# Reading an antibody interface with an AsnC/Lrp domain protein

Target, an AsnC/Lrp ligand binding domain-containing transcription regulator from Chloroflexota: MKAYVLVVANPGATKAVYAALSEVKGVTACHEVMGPYDIVAEIDVEDLADVPPILSDHIRTIPGVESTTSLVTFPE

Starting antibody Fv: VH: EVQLLESGGGLVQPGGSLRLSCAASGFTSSDYMMHWVRQAPGKGLEWVSSISSDGSKTYYNYKVKGRFTISRDNSKNTLYLQMNSLRAEDTAVYYCARDEKYYIDIWGQGTMVTVSS VL: DIQMTQSPSSVSASVGDRVTITCRASQGISILLAWYQQKPGKAPKLLIYAASSLQSGVPSRFSGSGSGTDFTLTISSLQPEDFATYYCQQDLLWPLTFGQGTRLEIK

Folding the sequences together gives this model.
């Protein structure tokens, strides 16, 4: 089961936010992207209800993060 | 029965090398991130290294980065730790551990590595 | 790095006692904290995950609480098999870090 956190960074902060995301154990992949978001973070979790909100809330507190939006995949 | 069994520990001189193995049974190891955690005699637990389920990402304690290499062979259900340039402070029991996403649920018995001149 | 500090470092107690062990994180980790039990010569064993969730097969006399930076492990009525060393571990950030351990001894 995977969740994707779409991150908007403050101006000039994208690289610092990307580096901070690499330190979060639950973030299994991280991509700088073009478009309305700056970074897409992938979360691989066992319990959908409890853990993705915890990790999304932590990501939102990273210095330089303006906002986050979460997308959750259907079970395979 | 789910089990992890480490092997490859022993006595080695400073600067030497050892390769640890961890054989997994009772589960498909390719579904899980795996860790090495060590414990020096009489001391606490210290995380050493981790590898993602498909082997594409590796993580290291700063104390071992550049000297230790974690790897896995999912066709053999086996985890490895190549330890080079060993130092006295690397002396410890090395545990193999399975990650159940946000906690370690299964530990091996450990294998002792002694680095002494 | 997130430092995990356990208190007390050791405790002597009798069978039947209530024992409380604390763990403090140097920064907030929400509920991403686990407790392990380790007996001499043995590997650690998971007791509690996600701060308060009891692992399958662990007796109900064990309980965990806390969120953020302050966490407790409680043993409500100590049994002979509970004399061991207990470790907390945060699972939010690399590097993964453990508390220094709390040794629980027979009084």
């Amino acid at each position: 089961m995977k969740a994707y956190v779409l991150v908007v960074a403050n101006p000039g902060a994208t690289k610092a936010v990307y580096a901070a995301l690499s330190e979060v154990k639950g973030v299994t992949a991280c991509h700088e992207v073009m478009g309305p978001y700056d970074i897409v973070a992938e979360i691989d979790v066992e319990d959908l209800a409890d853990v993705p909100p915890i990790l999304s809330d932590h990501i939102r507190t990273i210095p330089g993060v303006e906002s986050t939006t979460s997308l959750v995949t259907f079970p395979e | 029965e789910v089990q992890l069994l480490e092997s490859g520990g022993g006595l080695v001189q400073p600067g030497g090398s050892l390769r640890l193995s961890c054989a997994a049974s009772g589960f498909t190891s390719s579904d899980y991130m795996m860790h090495w955690v060590r414990q020096a005699p009489g001391k606490g637990l210290e995380w050493v290294s981790s590898i993602s389920s498909d082997g594409s990402k590796t993580y290291y304690n700063y104390k071992v980065k550049g000297r230790f290499t974690i790897s896995r062979d999912n066709s053999k259900n086996t985890l490895y730790l190549q330890m080079n340039s060993l130092r006295a402070e690397d002396t410890a029991v090395y545990y193999c551990a399975r990650d159940e996403k946000y906690y370690i649920d299964i530990w091996g018995q450990g294998t002792m590595v002694t680095v002494s001149s | 790095d997130i430092q995990m500090t356990q208190s007390p470092s050791s405790v002597s107690a009798s069978v039947g006692d209530r024992v409380t062990i604390t763990c403090r994180a140097s920064q907030g980790i929400s509920i991403l904290l686990a407790w392990y039990q380790q007996k001499p010569g043995k590997a650690p064993k998971l007791l509690i995950y996600a701060a308060s969730s009891l692992q399958s097969g662990v007796p109900s006399r064990f309980s965990g609480s806390g969120s953020g930076t302050d966490f407790t492990l409680t043993i409500s009525s100590l049994q002979p098999e509970d004399f061991a060393t207990y470790y907390c571990q945060q699972d939010l950030l690399w590097p993964l870090t453990f508390g220094q351990g709390t040794r629980l001894e027979i009084k």

The site spans a target loop around K25, an acidic stretch at D44 and E46, and a helix carrying I54 and H58. At the start, heavy D99 and light D91 both form salt bridges with target K25, while light L92 and light W94 make backbone hydrogen bonds to target K25 and E23. Heavy Y102 rests on target V45, V51 and L55, and light CDR1 meets the helix.

All structures and outcomes here come from computation, not experiment. Antibody residues are marked heavy or light and numbered sequentially along each chain. Each variant is built on the running best and compared with it.

## Light CDR1 and the rim of the interface

What does light G28R/S30I do to the starting design?

Result: It comes out far behind in the prediction. Light G28 has no stable contact beforehand, and light S30 only grazes target I54. The variant cannot be placed reliably on the target, so there are no new contacts to read and neither substitution can be singled out.

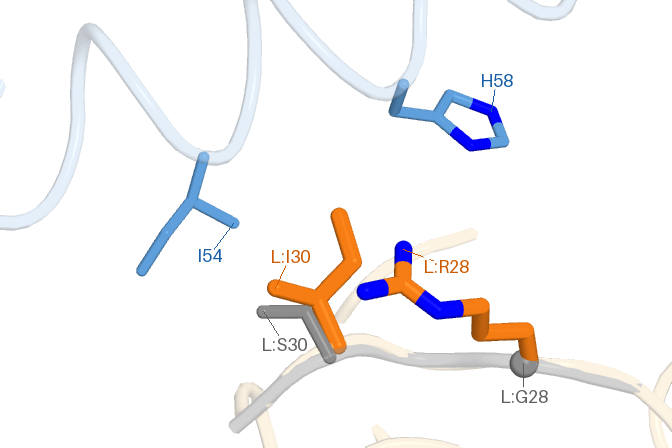
Light G28R/S30I is laid onto the earlier pose near target I54 and H58, with old side chains gray, new ones orange and target residues blue. Only one of the repeated predictions is pictured each time, with dashes for its possible hydrogen bonds; the description keeps to bonds found in a majority of the models.

How does heavy Y59T with light Y49H fare?

Result: The pair comes out ahead in the prediction and becomes the running best. Neither position, one in heavy CDR2 and one in the light framework, holds a steady target contact before or after, so the contacts leave this gain unexplained.

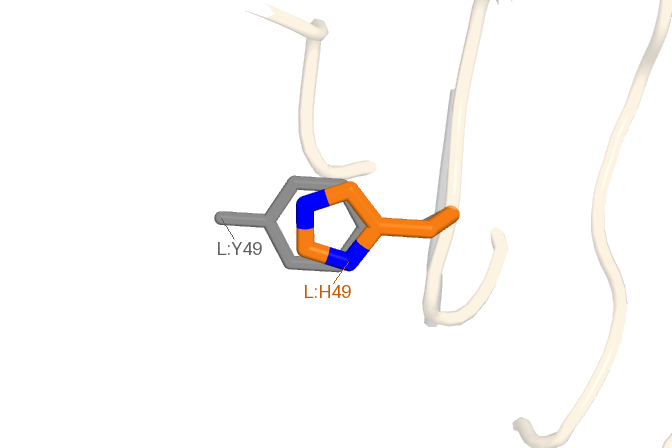
Light Y49H is shown, with no target residue close enough to draw.

What about heavy E100D with light G28R?

Result: The prediction puts this variant ahead, and both substitutions carry forward. Where glycine made no contact, light R28 lies against target D57, forms a salt bridge with it and makes a backbone hydrogen bond to target H58. Heavy position 100 stays unengaged, but neighbouring heavy Y102 gains hydrogen bonds to target D44 and the M1 backbone, while heavy K101 loses its bond to target K25. A long, positive side chain reaching an aspartate is a plausible benefit, though either substitution could contribute.

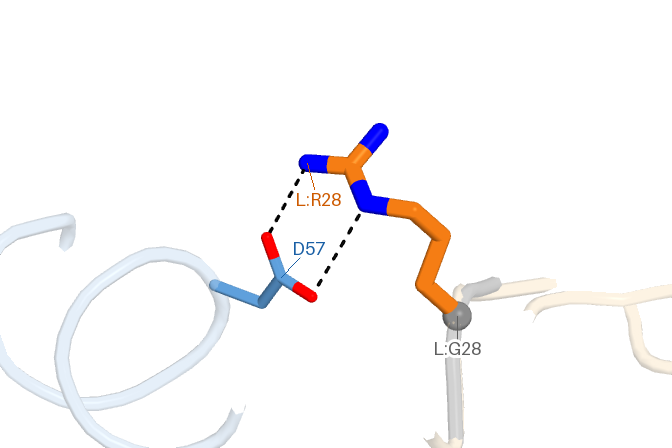
Light G28R appears beside target D57, with the old binder laid onto the new pose.

Does heavy S30G, in CDR1, change anything?

Result: It comes out about level in the prediction and is not kept. Neither serine nor glycine engages the target here.

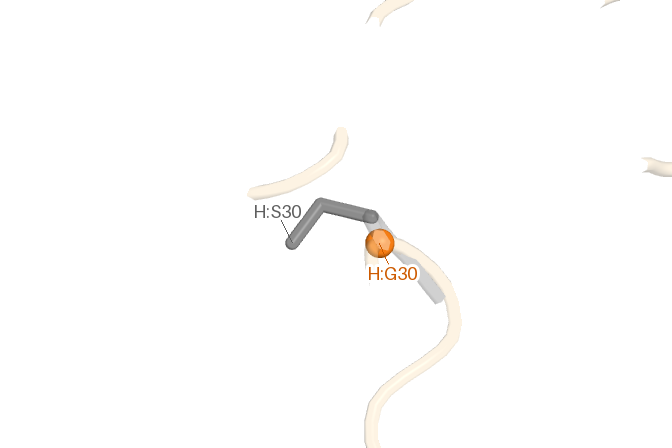
Heavy S30G is shown, with no target residue within drawing range.

## Light position 30 and the target helix

What happens with light S30I alone?

Result: The variant falls far behind in the prediction. Light S30 sits against target P53. Isoleucine touches both target P53 and I54, but light I31 loses its contact with target D50. The branched side chain may be too bulky for the loop to settle against the helix.

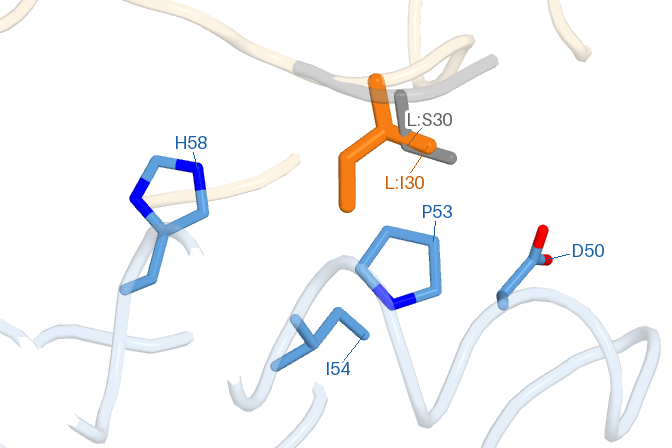
Light S30I is shown with target D50, P53, I54 and H58.

And light S30G, which removes the side chain?

Result: This comes out behind in the prediction, though less so than isoleucine. Glycine only brushes target P53. Light R28 loses its hydrogen bond to target H58 and light L92 leaves target I54, although other light residues pick up helix contacts. Serine may supply some packing while keeping the loop less flexible.

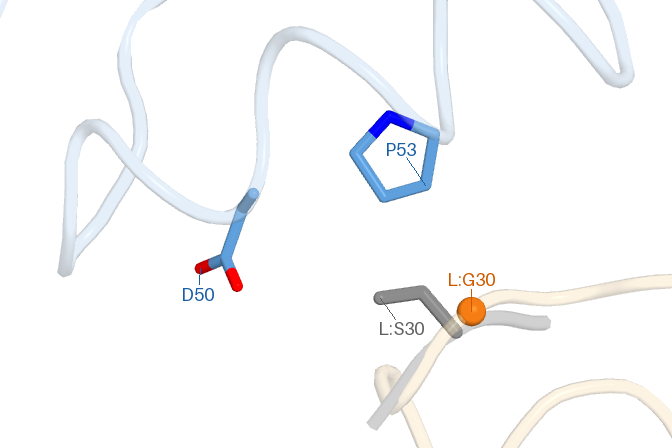
Light S30G is shown with target D50 and P53.

Where does light S30V/L92Q land?

Result: Far behind in the prediction. In the running best, light S30 meets target P53, and light L92 rests on target I54 and H58. The variant has no dependable pose. A branched residue at the first position or a polar one at the second could disturb that packing, but their effects cannot be separated.

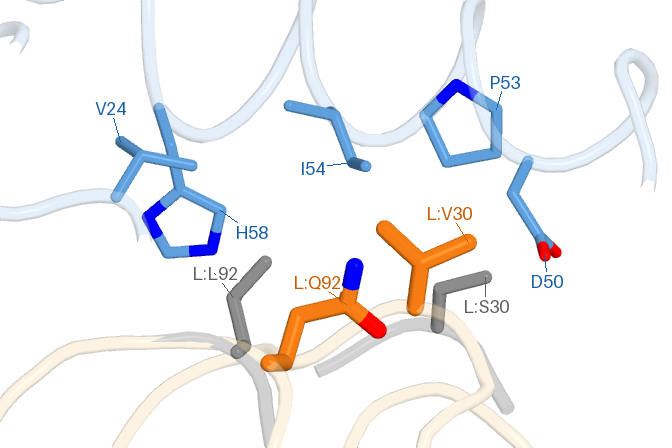
Light S30V/L92Q is laid onto the earlier pose near target V24, D50, P53, I54 and H58.

## The heavy loops and light CDR3

What follows from heavy K57R/Y103L?

Result: The pair comes out far behind in the prediction. Heavy K57 only skims the target, whereas arginine hydrogen bonds to the backbone of target V27 and T28. Heavy L103 lacks the tyrosine's faint contacts with target K25 and E46. The pose shifts, heavy Y102 loses its bonds to target M1 and D44, and heavy D100 approaches the like-charged target D47. Those costs may outweigh the new bonds.

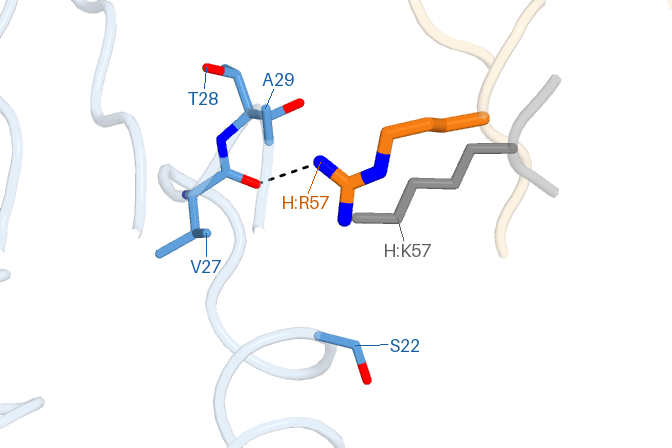
Heavy K57R is shown with target S22, V27, T28 and A29.

How does heavy Y102L with light W94Y compare?

Result: The prediction leaves it far behind. Light Y94 keeps the tryptophan's contacts with target E23 and K25. Heavy L102 touches target V45 and V51 and makes a backbone bond to target K25, but the tyrosine's bonds to target M1 and D44 are gone. The pose moves, and light R28 loses the helix. The contacts suggest the heavy substitution matters more, without isolating it.

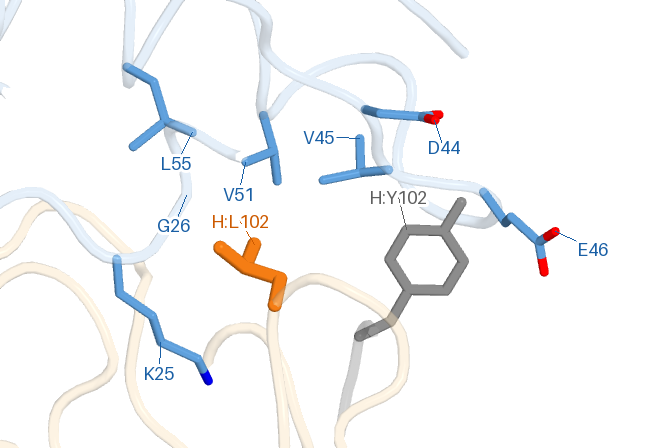
Heavy Y102L is shown among target residues including K25, D44, V45 and V51.

What does an added negative charge, heavy S53D, do?

Result: The variant is roughly level in the prediction, so the running best stands. This CDR2 position makes no lasting contact either way. The salt bridge from heavy K101 to target D44 disappears, hinting that it is dispensable.

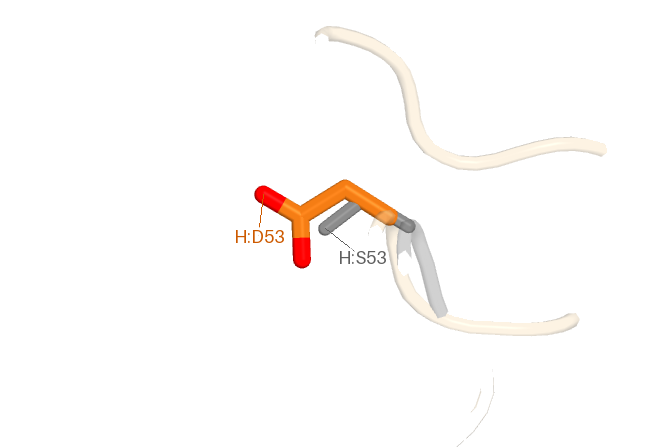
Heavy S53D is shown, with no target residue near enough to appear.

What if heavy Y103S trims a ring from CDR3?

Result: It comes out about even in the prediction and is not adopted. Tyrosine only grazes target K25 and E46, and serine has no steady contact, so the ring seems to contribute little.

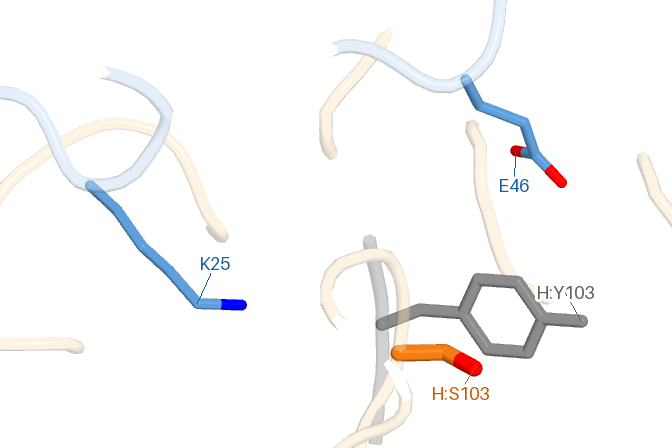
Heavy Y103S is shown with target K25 and E46.

How about heavy Y103V with light D91H?

Result: This variant lands far behind in the prediction, with no reliable pose. Light D91 normally lies against target K25 and pairs with its charge, a salt bridge histidine cannot make. Since heavy position 103 tolerates serine, losing the aspartate is the likelier cause, though valine may have its own cost.

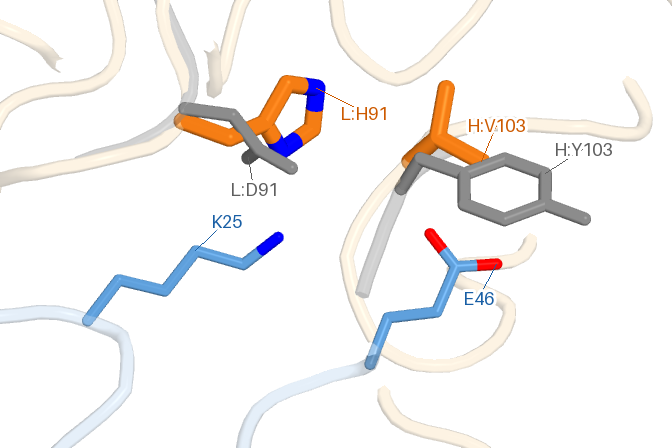
Light D91H and heavy Y103V are laid onto the earlier pose near target K25 and E46.

What does heavy Y102R do beside the acidic stretch?

Result: It comes out far behind in the prediction. Arginine forms a salt bridge with target E46 but gives up the hydrogen bonds to target M1 and D44 and the packing on D44 and V45. Several light chain contacts with the helix also go. Opposite charge alone apparently cannot replace a flat ring tipped with a hydroxyl.

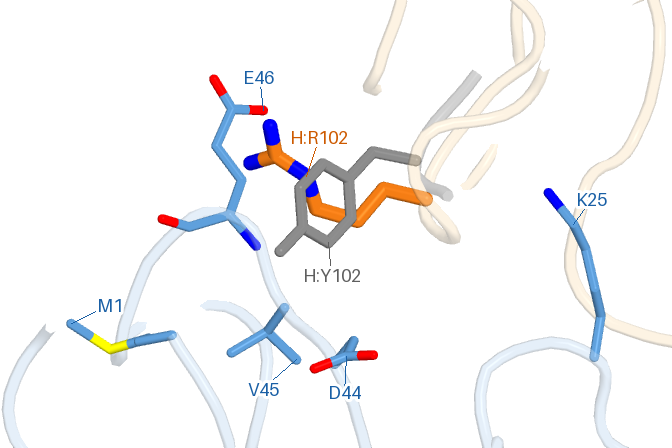
Heavy Y102R is shown with target M1, K25, D44, V45 and E46.

## The acidic surface from target D44 to D50

How does light I31S fare?

Result: It comes out ahead in the prediction and joins the running best. Isoleucine presses on target D50, while serine hardly reaches it and light L32 takes up contact there. Removing a hydrophobic group from beside a carboxylate, which prefers water or polar partners, may explain the gain.

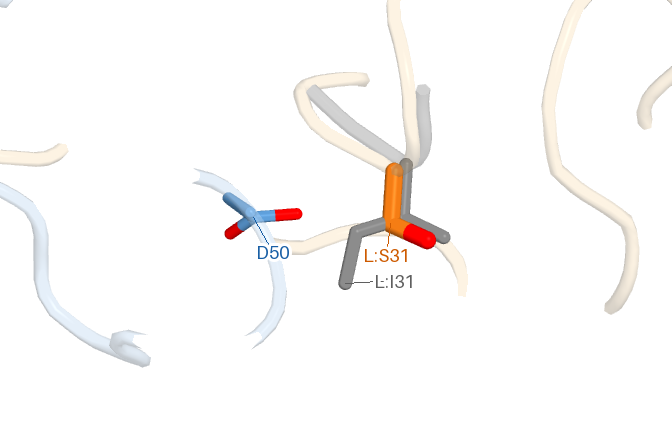
Light I31S is shown beside target D50.

On this new background, what does heavy Y102L with light W94Y do?

Result: The pair is again far behind in the prediction. Light Y94 preserves the old contacts, while heavy L102 trades the bonds to target M1 and D44 for contacts at target K25 and G26. Light D91 also stops packing against target K25. Losing the tyrosine's bonds is common to both backgrounds, making it a plausible cause.

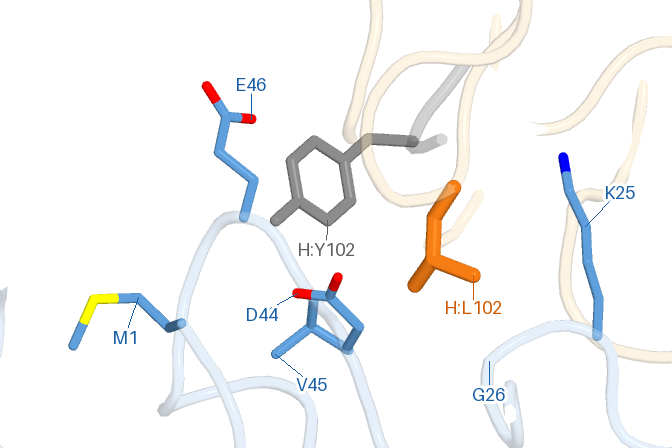
Heavy Y102L is shown with target M1, K25, G26, D44, V45 and E46.

What comes of a positive charge, light S31R?

Result: The prediction has it about level, and serine stays. Arginine forms salt bridges with target D47 and D50, but light L32 loses its contact with the latter, perhaps offsetting the gain. Both small and large polar residues fit, suggesting that polarity matters more than size here.

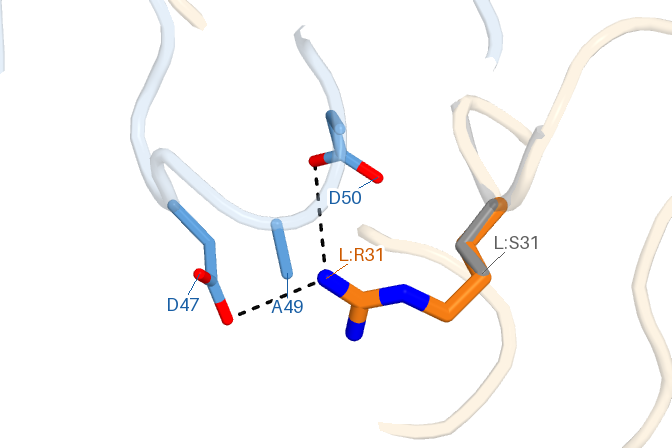
Light S31R is shown with target D47, A49 and D50.

And the same change next door, light S30R?

Result: It drops far behind in the prediction. By now light S30 hydrogen bonds to target D50 as well as touching target P53. Arginine keeps that packing and turns the bond into a salt bridge, yet light L32 comes away from target D50. As with isoleucine, extra bulk here seems to unsettle a neighbour.

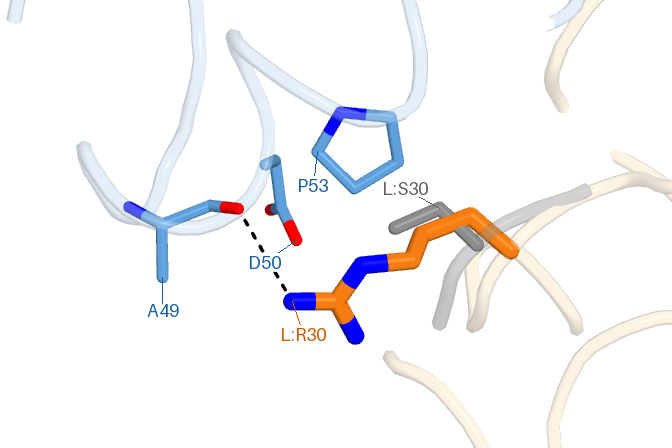
Light S30R is shown with target A49, D50 and P53.

What is the effect of light L32Y/L96A?

Result: The variant comes out far behind in the prediction. Light Y32 keeps leucine's contact with target D50, adds a hydrogen bond to it and reaches target I54. Light A96 loses a faint contact with target K25, and heavy Y102 loses its bond to target M1. The contacts do not clearly account for so large a drop, and either substitution could be responsible.

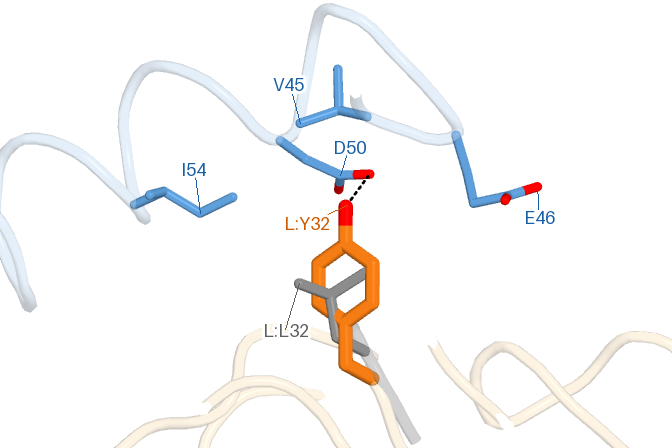
Light L32Y is shown with target V45, E46, D50 and I54.

## The whole interface

The overall best carries heavy Y59T/E100D and light G28R/I31S/Y49H. It comes out far ahead of the start in the prediction, with a confidently modelled interface in which light H49 now hydrogen bonds to target E46.

Its sequence: VH: EVQLLESGGGLVQPGGSLRLSCAASGFTSSDYMMHWVRQAPGKGLEWVSSISSDGSKTTYNYKVKGRFTISRDNSKNTLYLQMNSLRAEDTAVYYCARDDKYYIDIWGQGTMVTVSS VL: DIQMTQSPSSVSASVGDRVTITCRASQRISSLLAWYQQKPGKAPKLLIHAASSLQSGVPSRFSGSGSGTDFTLTISSLQPEDFATYYCQQDLLWPLTFGQGTRLEIK

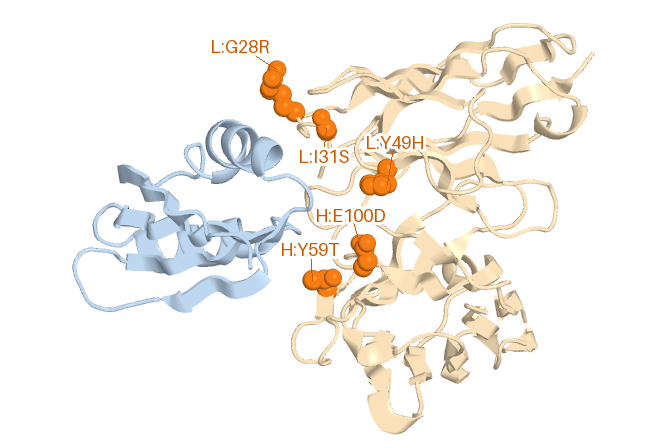
The final complex shows the target in pale blue and the antibody in pale orange, with side chains that differ from the start as orange spheres.

The predictions favor a binder that surrounds target K25 with acids at heavy 99 and light 91, while light L92, L93 and W94 hold that loop through packing and backbone hydrogen bonds. At the acidic stretch they favor tyrosine at heavy 102, which both packs and hydrogen bonds. Along the helix, the preferred design has a small, polar serine at light 30, a polar residue at light 31 and leucine at light 32. Its arginine at light 28 reaches target D57, though that substitution's gain comes only as part of a pair.

They disfavor bulk or glycine at light 30, and variants that replace heavy Y102 or light D91. Above all, a new salt bridge is no guarantee of better predicted binding: on this acidic surface, arginine at light 30 or heavy 102 finds a partner and still falls far behind.